A helical minibinder against a cyclic nucleotide-binding domain

A methionine, set among valine, isoleucine and leucine side chains, marked the middle of the site on this cyclic nucleotide-binding domain-containing protein from Leptolyngbyales. The binder was a 94-residue design with two helices. All structures here came from computer models, and the effects on binding were predicted from them, never measured.

Target: MSQGVYKGPFILGILSESDICWLREVGTIEEIPAGTVLIEGGKPLTSFYIILGGRLSVSVQEPEPHEVTQISVGEVLGEMSFVDTTPPLATVTAIDDCLVLSVSHYKLASKFQQDTGFAYRFYRAIALFLSSRLRRTTAQLGYGGTHE

Starting binder: SEEEIEKLEELLAEQRAFLKKQQANLRRLQRVLDKLAREYRRAGGSGGEMTPEYEEALREIERILKESQKNLRAFRRNIEATERTLERMERAAQ

Predicted structure:
Amino acid sequence: MSQGVYKGPFILGILSESDICWLREVGTIEEIPAGTVLIEGGKPLTSFYIILGGRLSVSVQEPEPHEVTQISVGEVLGEMSFVDTTPPLATVTAIDDCLVLSVSHYKLASKFQQDTGFAYRFYRAIALFLSSRLRRTTAQLGYGGTHE
Amino acid sequence: SEEEIEKLEELLAEQRAFLKKQQANLRRLQRVLDKLAREYRRAGGSGGEMTPEYEEALREIERILKESQKNLRAFRRNIEATERTLERMERAAQ
């Protein structure tokens, strides 16, 4: 049985112990049944999610509705909508029964105002997360390029 | 075969969507980083300048974004190669 490259939630491995404690204290653990639309593309999003269990499908509407990738434990959602307050472009639907940590954008913004150090650590974590997602998905999509 | 062409078209669509999304994400994060730096300097930087810890964090984020941009440029070249392969296969099927 392969453990893969999962080391638990990826973003939580970058933040300090106190940052993680804060997220757990202010966040809500939610069970998301299979088939549930967690994020609807084009609609305002007010929460940041960390995937604790299960898999979700990420789909876009253009040029036609289609799945572009799947995400699972350790990945985050809603980070870019928090970063610049724009609605997400993709729809995210649970494939399995999922478990997520939900954190309000409002509470994150409030924390940033009170704790500049947290703000920098959080943005660093997002940057590292995006870099990791890029490398992983590039391998998946670039590997398909060997079909030439 | 027509099946191989269709599969490659689907892959190319996925590659293009991924590239577009990641480019947008990097631009968004860069804009927030620039805004954060400006706001810190405008407020006098709590003593006139950024603390060494925050300045180092900002440089690390910039480095990560630059490396990600480099990787996206390489990925775009893979898309271009896939496009050329698809064009050859489509001509051969005619």

The binder's first helix laid Phe18 on target Leu134, Thr137 and Leu141, and Arg28 on target Met80 and Asp84. Its second helix ran along the target from Tyr120 to Leu141. Each candidate carried several replacements, always in the binder, and was compared with the reference, the best design up to that point.

The first candidate combined Val32→Tyr and Ser68→Lys. Val32 had rested on target Val83 and Tyr123, while Ser68 had grazed target Ser131 and Leu134. If both were introduced, the prediction ran, binding would weaken. No reliable bound arrangement emerged, so crowding by either larger side chain remained a conjecture.

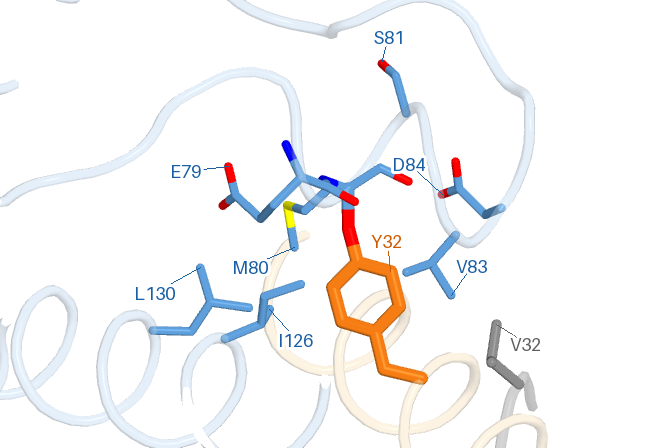
Val32→Tyr near target Val83 and Asp84, with the old side chain gray, the new one orange and target residues blue. In every panel, a dashed line is a polar contact in that particular model; only those that persist from model to model count as bonds in the text.

Glu14→Lys came with Tyr54→Gln. Glu14 had touched target Leu141, and Tyr54 had covered target Thr116, Gly117 and Tyr120. This variant showed improved predicted binding and became the reference. Lys14 kept the leucine contact, whereas Gln54 only brushed the threonine. Binder Leu8, Leu11 and Thr82 gained contact with target Tyr143, which may have outweighed the lost ring, though neither replacement could be credited alone.

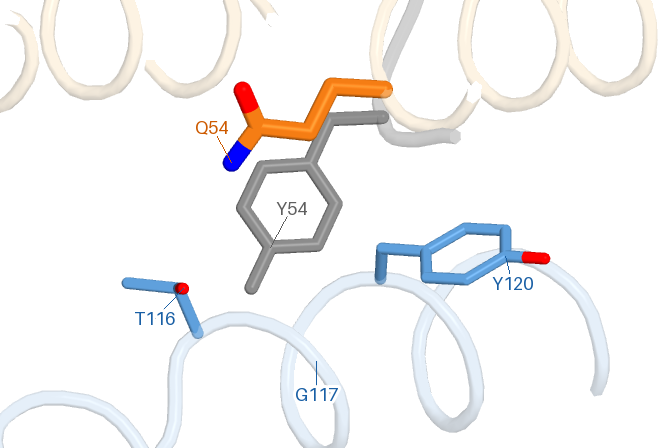
Tyr54→Gln beside target Thr116, Gly117 and Tyr120.

Leu29→Lys, Glu60→Gln, Ile64→Val and Asn78→Lys followed. Leu29 had met target Val83, Ile126 and Ala127, Glu60 had formed a salt bridge with target Arg124, and Ile64 had lain on target Ala127 and Leu128. Asn78 was peripheral. For predicted binding, the set was very harmful, and no dependable complex was obtained. Placing a charge in a nonpolar patch and removing a salt bridge were both plausible causes.

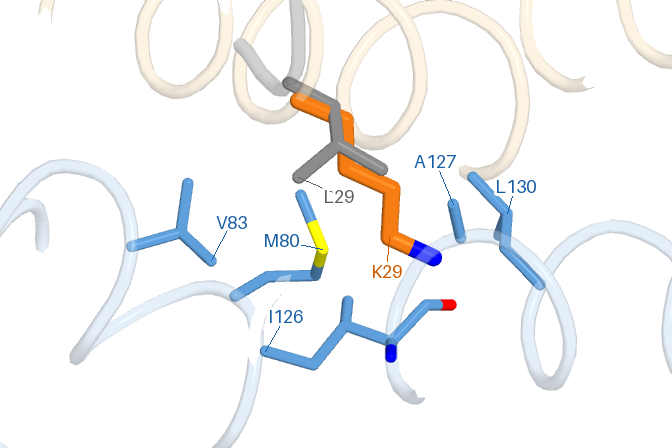
Leu29→Lys, overlaid on the reference pose, among target Met80, Val83, Ile126 and Leu130.

Ala13→Glu altered a position with no steady contact, and Ile64→Tyr altered the residue on target Ala127 and Leu128. Modelled binding after these replacements deteriorated. Tyr64 kept the same partners and Glu13 reached target Pro63, but binder Leu8 and Leu11 left target Tyr143, and binder Leu29 left target Ile126. The bulky ring may have shifted the helices on the target.

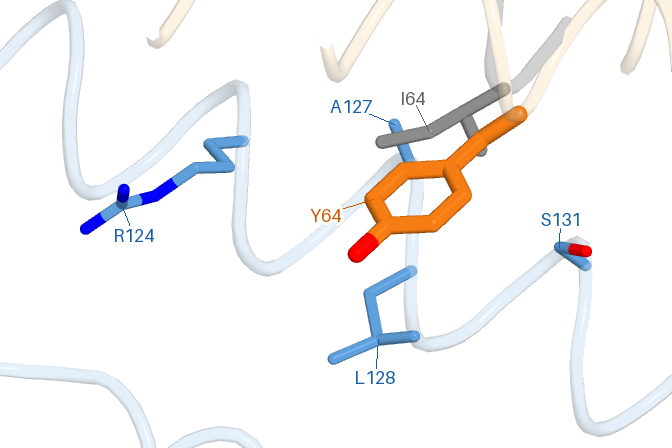
Ile64→Tyr with target Arg124, Ala127, Leu128 and Ser131.

Leu29→Ile changed the residue facing target Val83, Ile126 and Ala127, while Asn78→Ser shortened one that skimmed target Thr138, Gly142 and Tyr143. The computed result was essentially unaltered binding, and the reference stayed. Ile29 turned to target Met80 and Leu130, and Ser78 remained marginal. The patch seemed broad enough to accept a differently shaped hydrocarbon.

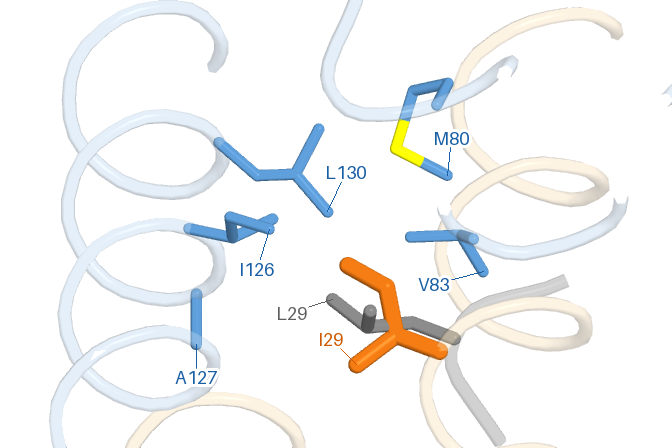
Leu29→Ile among target Met80, Val83, Ile126 and Leu130.

Another candidate carried Lys14→Met, Ala17→Glu, Glu60→Gln and Ser68→Tyr. Lys14 had touched target Leu141, Ala17 had no regular partner, Glu60 had paired with target Arg124, and Ser68 had lain close to target Ser131 and Leu134. Binding was expected to fall far below that of the reference, and the model could not place the binder with any certainty. Losing the salt bridge and enlarging position 68 had each accompanied an earlier setback, making both suspect without isolating either.

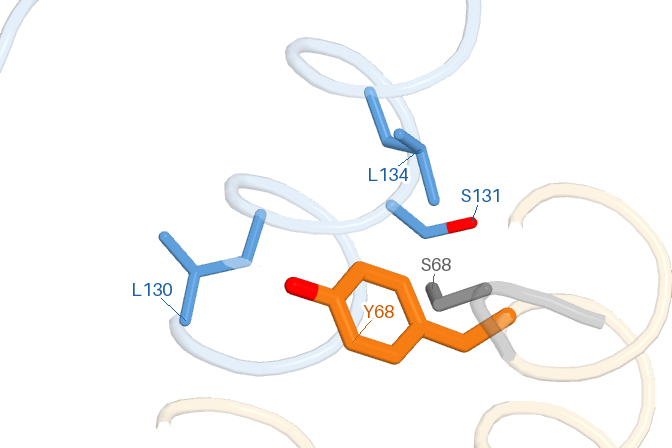
Ser68→Tyr next to target Leu130, Ser131 and Leu134.

Gln15→Arg, Arg28→Trp and Glu67→Asn were tried together. Gln15 had hydrogen-bonded to the backbone of target Leu141, Arg28 had lain on target Met80 while pairing with Asp84, and Glu67 had grazed target Arg135. With these introduced, binding was predicted to weaken greatly. The bound position was unresolved, but tryptophan could not have supplied the positive charge that complemented the aspartate.

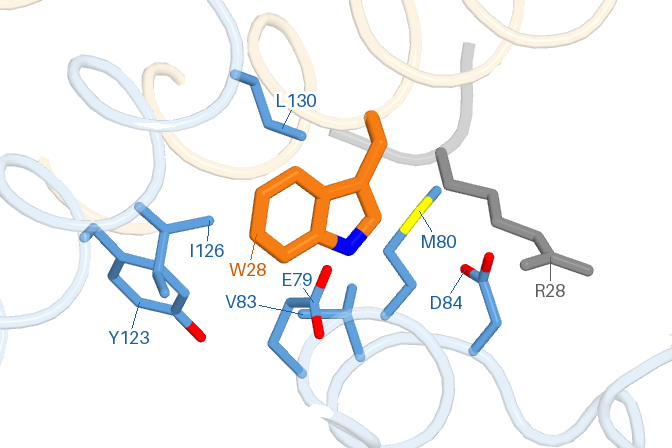
Arg28→Trp near target Met80, Val83 and Asp84.

Lys21→Tyr was paired with Val32→Lys. Lys21 had sat near the like charge of target Arg133, and Val32 against target Val83 and Tyr123. The variant showed greatly improved binding in the model and became the reference. Tyr21 reached target Val58, Val60, Val68, Leu89 and Ala90, a nonpolar cluster on the strands and an adjoining loop. Lys32 kept the valine's partners, presumably through its hydrocarbon stem, and binder Gln22 and Arg28 gained hydrogen bonds to the target backbone. Trading repulsion for a well-surrounded ring was the likeliest explanation, although the two replacements were not separated.

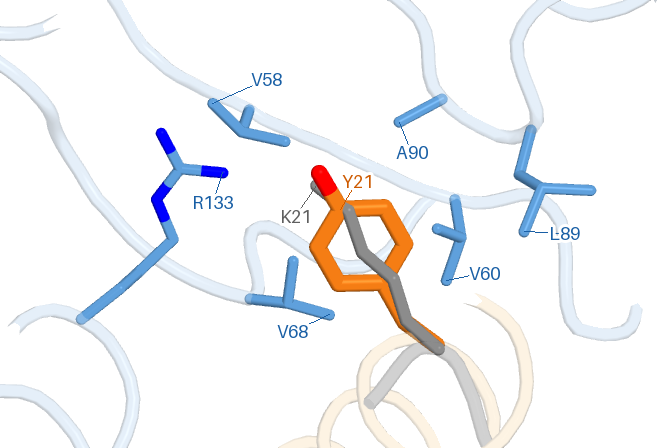
Lys21→Tyr with target Val58, Val60, Val68, Leu89, Ala90 and Arg133.

Ala17→Gly, Phe18→Leu, Ala57→Ser and Phe75→Tyr came next. The alanines had touched target His66 and Tyr120 respectively, Phe18 had spanned target Val68, Leu134 and Thr137, and Phe75 had met target Thr138 and Leu141. For computed binding, the combination was harmful. Leu18 no longer reached the target's Leu134, Tyr75 exchanged Thr138 for Thr137, and binder Tyr21 lost target Val68. A new salt bridge from binder Lys14 to target Glu67 apparently did not repay the disturbed packing, and glycine may also have loosened the helix.

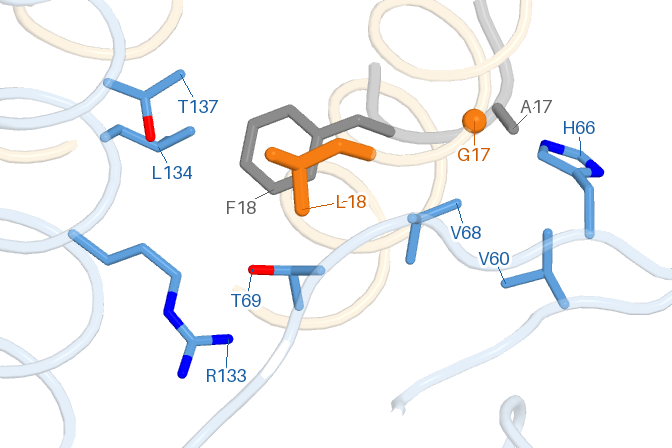
Phe18→Leu and Ala17→Gly near target His66, Val68, Leu134 and Thr137.

Gln15→Phe, Gln22→Leu, Gln54→Tyr and Ile61→Gln formed one candidate. The three glutamines had hydrogen-bonded to the target, at the Leu141 backbone, the Leu130 backbone and Thr116 respectively, while Ile61 had lain against target Tyr123 and Arg124. Predicted binding deteriorated sharply, with no trustworthy docking. Phenylalanine and leucine side chains cannot make hydrogen bonds, and glutamine probably suited the isoleucine's nonpolar seat poorly.

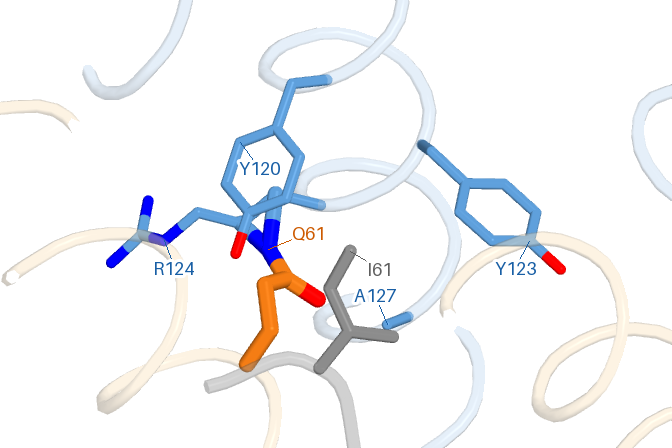
Ile61→Gln beside target Tyr120, Tyr123, Arg124 and Ala127.

Tyr21→Val, Arg28→Ser, Ile64→Asp and Leu65→Met were then combined. Tyr21 had occupied the strand cluster, and Arg28 had engaged target Met80, Asp84 and Thr86. Ile64 had covered target Ala127 and Leu128, with Leu65 just reaching the alanine. The calculation gave much weaker binding. Val21 retained only target Leu89, and Ser28 only target Asp84, through a hydrogen bond. Asp64 paired with target Arg124 and Met65 settled on target Ala127, but these gains seemingly could not offset the shortening of two deeply engaged side chains.

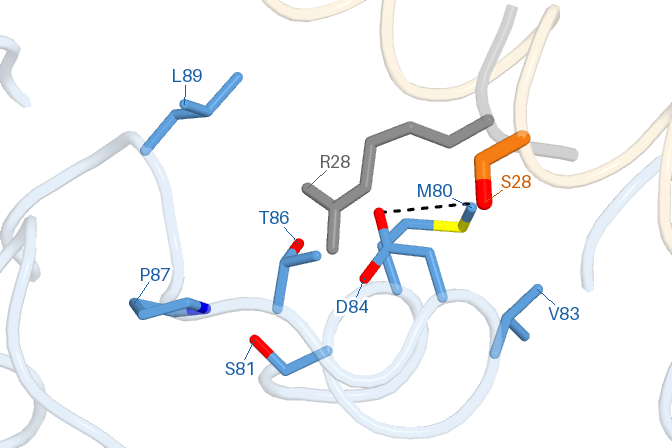
Arg28→Ser with target Met80, Asp84 and Thr86.

Ser1→Gly, Leu29→Phe, Met50→Glu and Asn78→Thr made up the next candidate. Ser1 and Met50 had lacked steady contacts, Asn78 had skirted the target around Gly142, and Leu29 had touched target Val83, Ile126 and Ala127. Binding was expected to increase, and this became the reference. Phe29 kept the leucine's partners and added target Met80, Tyr123 and Leu130, suggesting that the ring filled the patch more completely. Glu50 hydrogen-bonded to target Tyr120 and Thr78 met target Gly142, so the benefit may have been shared.

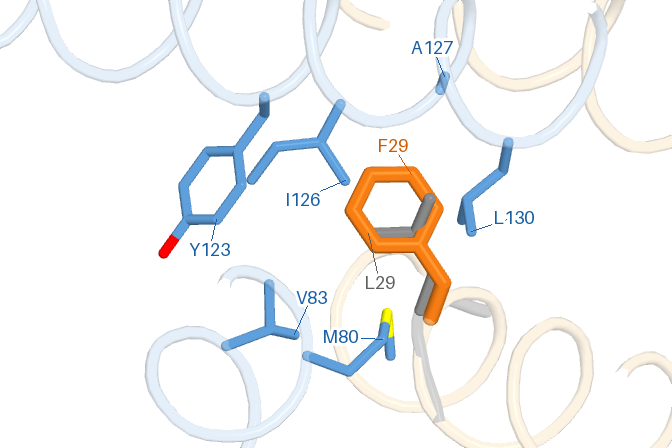
Leu29→Phe among target Met80, Val83, Tyr123, Ile126, Ala127 and Leu130.

Arg27→Asp and Lys66→Arg changed two residues without lasting target contacts. If both were introduced, binding was predicted to stay about the same, so the reference was kept. Neither new side chain engaged the target, which probably explained why even a charge reversal was tolerated.

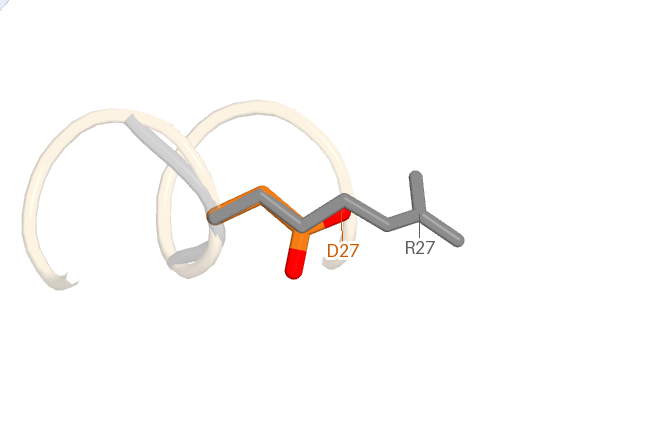
Arg27→Asp, with no target residue close enough to be drawn.

Leu26→Glu accompanied Asn71→Asp. Leu26 had no steady partner by then, and Asn71 had rested on target Leu134. The variant showed essentially unchanged computed binding and was set aside. Glu26 grazed that leucine, while Asp71 kept the contact and formed a salt bridge with target Arg135. Such a pair may yield little when both charges must give up water to form it.

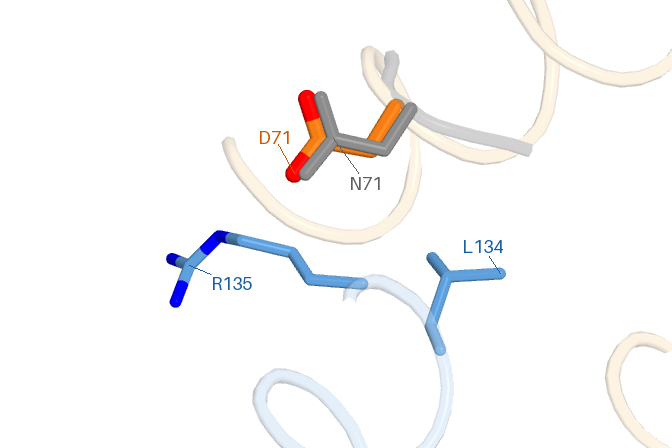
Asn71→Asp beside target Leu134 and Arg135.

Arg38→Glu, Tyr40→Ile and Glu55→Ala all affected residues that had stood clear of the target. For predicted binding they were inconsequential, and none was retained at this step. Only Ile40 approached the target, lightly touching Tyr120, so the interface was apparently little altered.

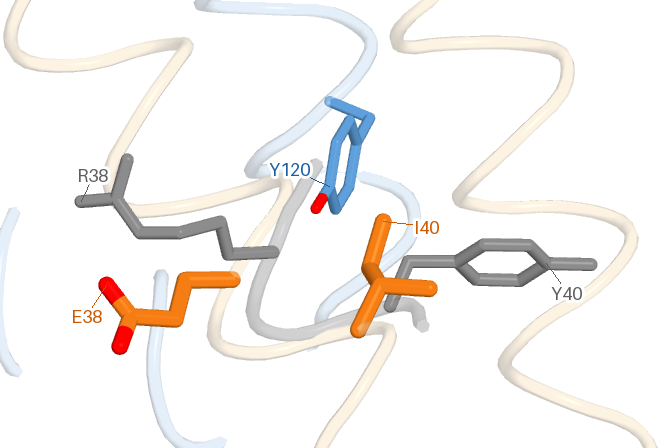
Tyr40→Ile and Arg38→Glu, shown with target Tyr120.

Leu8→Ser changed a residue that no longer had a regular contact, and Ile64→Val trimmed the one on target Ala127 and Leu128. Modelled binding remained comparable, and the reference stood. Val64 preserved both contacts, suggesting that a compact hydrocarbon sufficed there and that this replacement had not driven the earlier loss in which it took part.

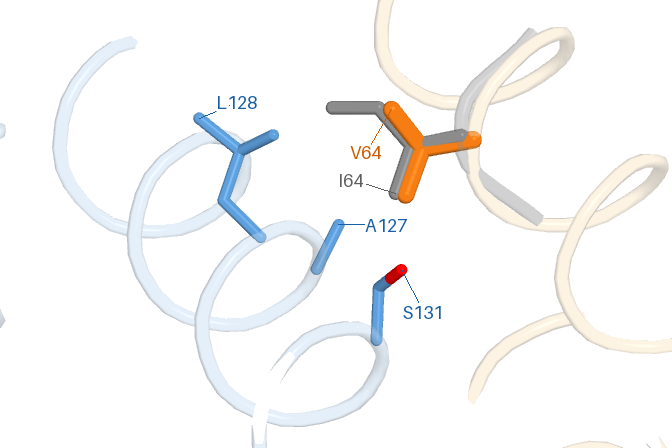
Ile64→Val near target Ala127, Leu128 and Ser131.

Leu26→Glu and Tyr40→Ile returned, now with Arg63→Ala. None of the old residues had held a steady contact. The computation indicated tighter binding, and the candidate became the reference. Glu26 and Ile40 only brushed target Leu134 and Tyr120 respectively, and Ala63 touched nothing. Binder Ser68 settled against target Ser131 as binder Asn71 eased off target Leu134. These small shifts did not explain the gain.

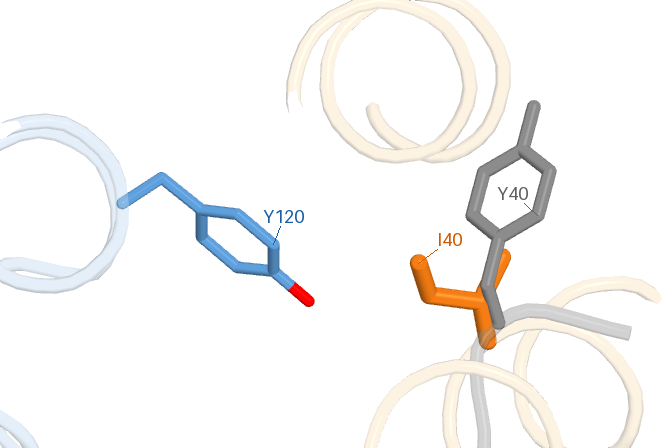
Tyr40→Ile beside target Tyr120.

Ala24→Asn, Asn25→Ala and Asn71→Asp were introduced together. Ala24 had grazed target Leu89, Asn25 had lain on target Met80, and Asn71 had been loosely against target Leu134 and Arg135. Binding was expected to decrease relative to the reference. Asn24 pressed on target Leu89, Ala25 kept the methionine, and Asp71 again paired with the arginine. However, binder Tyr21 lost target Val68 and binder Phe29 lost target Val83. Since Asp71 had been tolerated before, the changes lying between those two rings were the likelier cause.

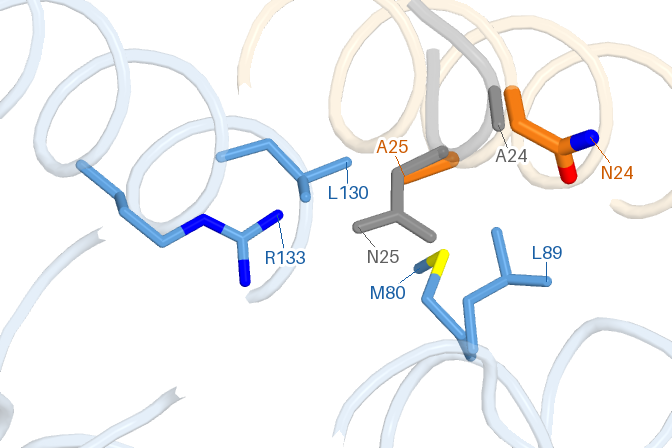
Asn25→Ala and Ala24→Asn near target Met80, Leu89, Leu130 and Arg133.

The best design overall was therefore the reference established with Leu26→Glu, Tyr40→Ile and Arg63→Ala. It also inherited Ser1→Gly, Glu14→Lys, Lys21→Tyr, Leu29→Phe, Val32→Lys, Met50→Glu, Tyr54→Gln and Asn78→Thr. Its predicted binding was far better than that of the starting design, and its modelled interface was well defined.

Final binder: GEEEIEKLEELLAKQRAFLKYQQANERRFQRKLDKLAREIRRAGGSGGEETPEQEEALREIEAILKESQKNLRAFRRTIEATERTLERMERAAQ

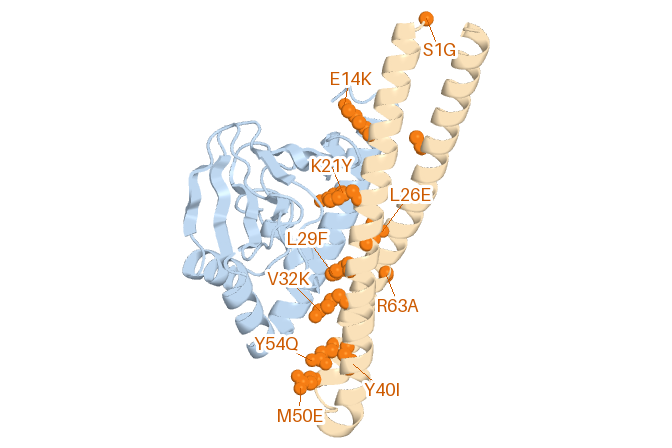
The final complex, with the target pale blue, the binder pale orange and side chains that differ from the start as orange spheres.

The predictions favored three aromatic side chains on the binder's first helix. Phe18 spanned the target from Val68 to Leu141, Tyr21 occupied the strand cluster and hydrogen-bonded to target Arg133, and Phe29 covered the nonpolar patch between target Met80 and Ala127. Around them, the favored designs kept Arg28 against target Asp84, and Gln15 and Gln22 bonded to the target backbone. On the second helix they kept Glu60 opposite target Arg124, nonpolar residues at 61, 72 and 75, isoleucine or valine at 64, and a small residue at 68.

The features to avoid, inferred from combined replacements, were smaller side chains at binder positions 18, 21 and 28, a positive charge at 21 or 29, tyrosine at 32 or 64, bulk at 68, and loss of the charges at 28 and 60. Added salt bridges brought no evident benefit. The predictions favored filling the target's nonpolar patches closely while preserving the polar contacts at their edges.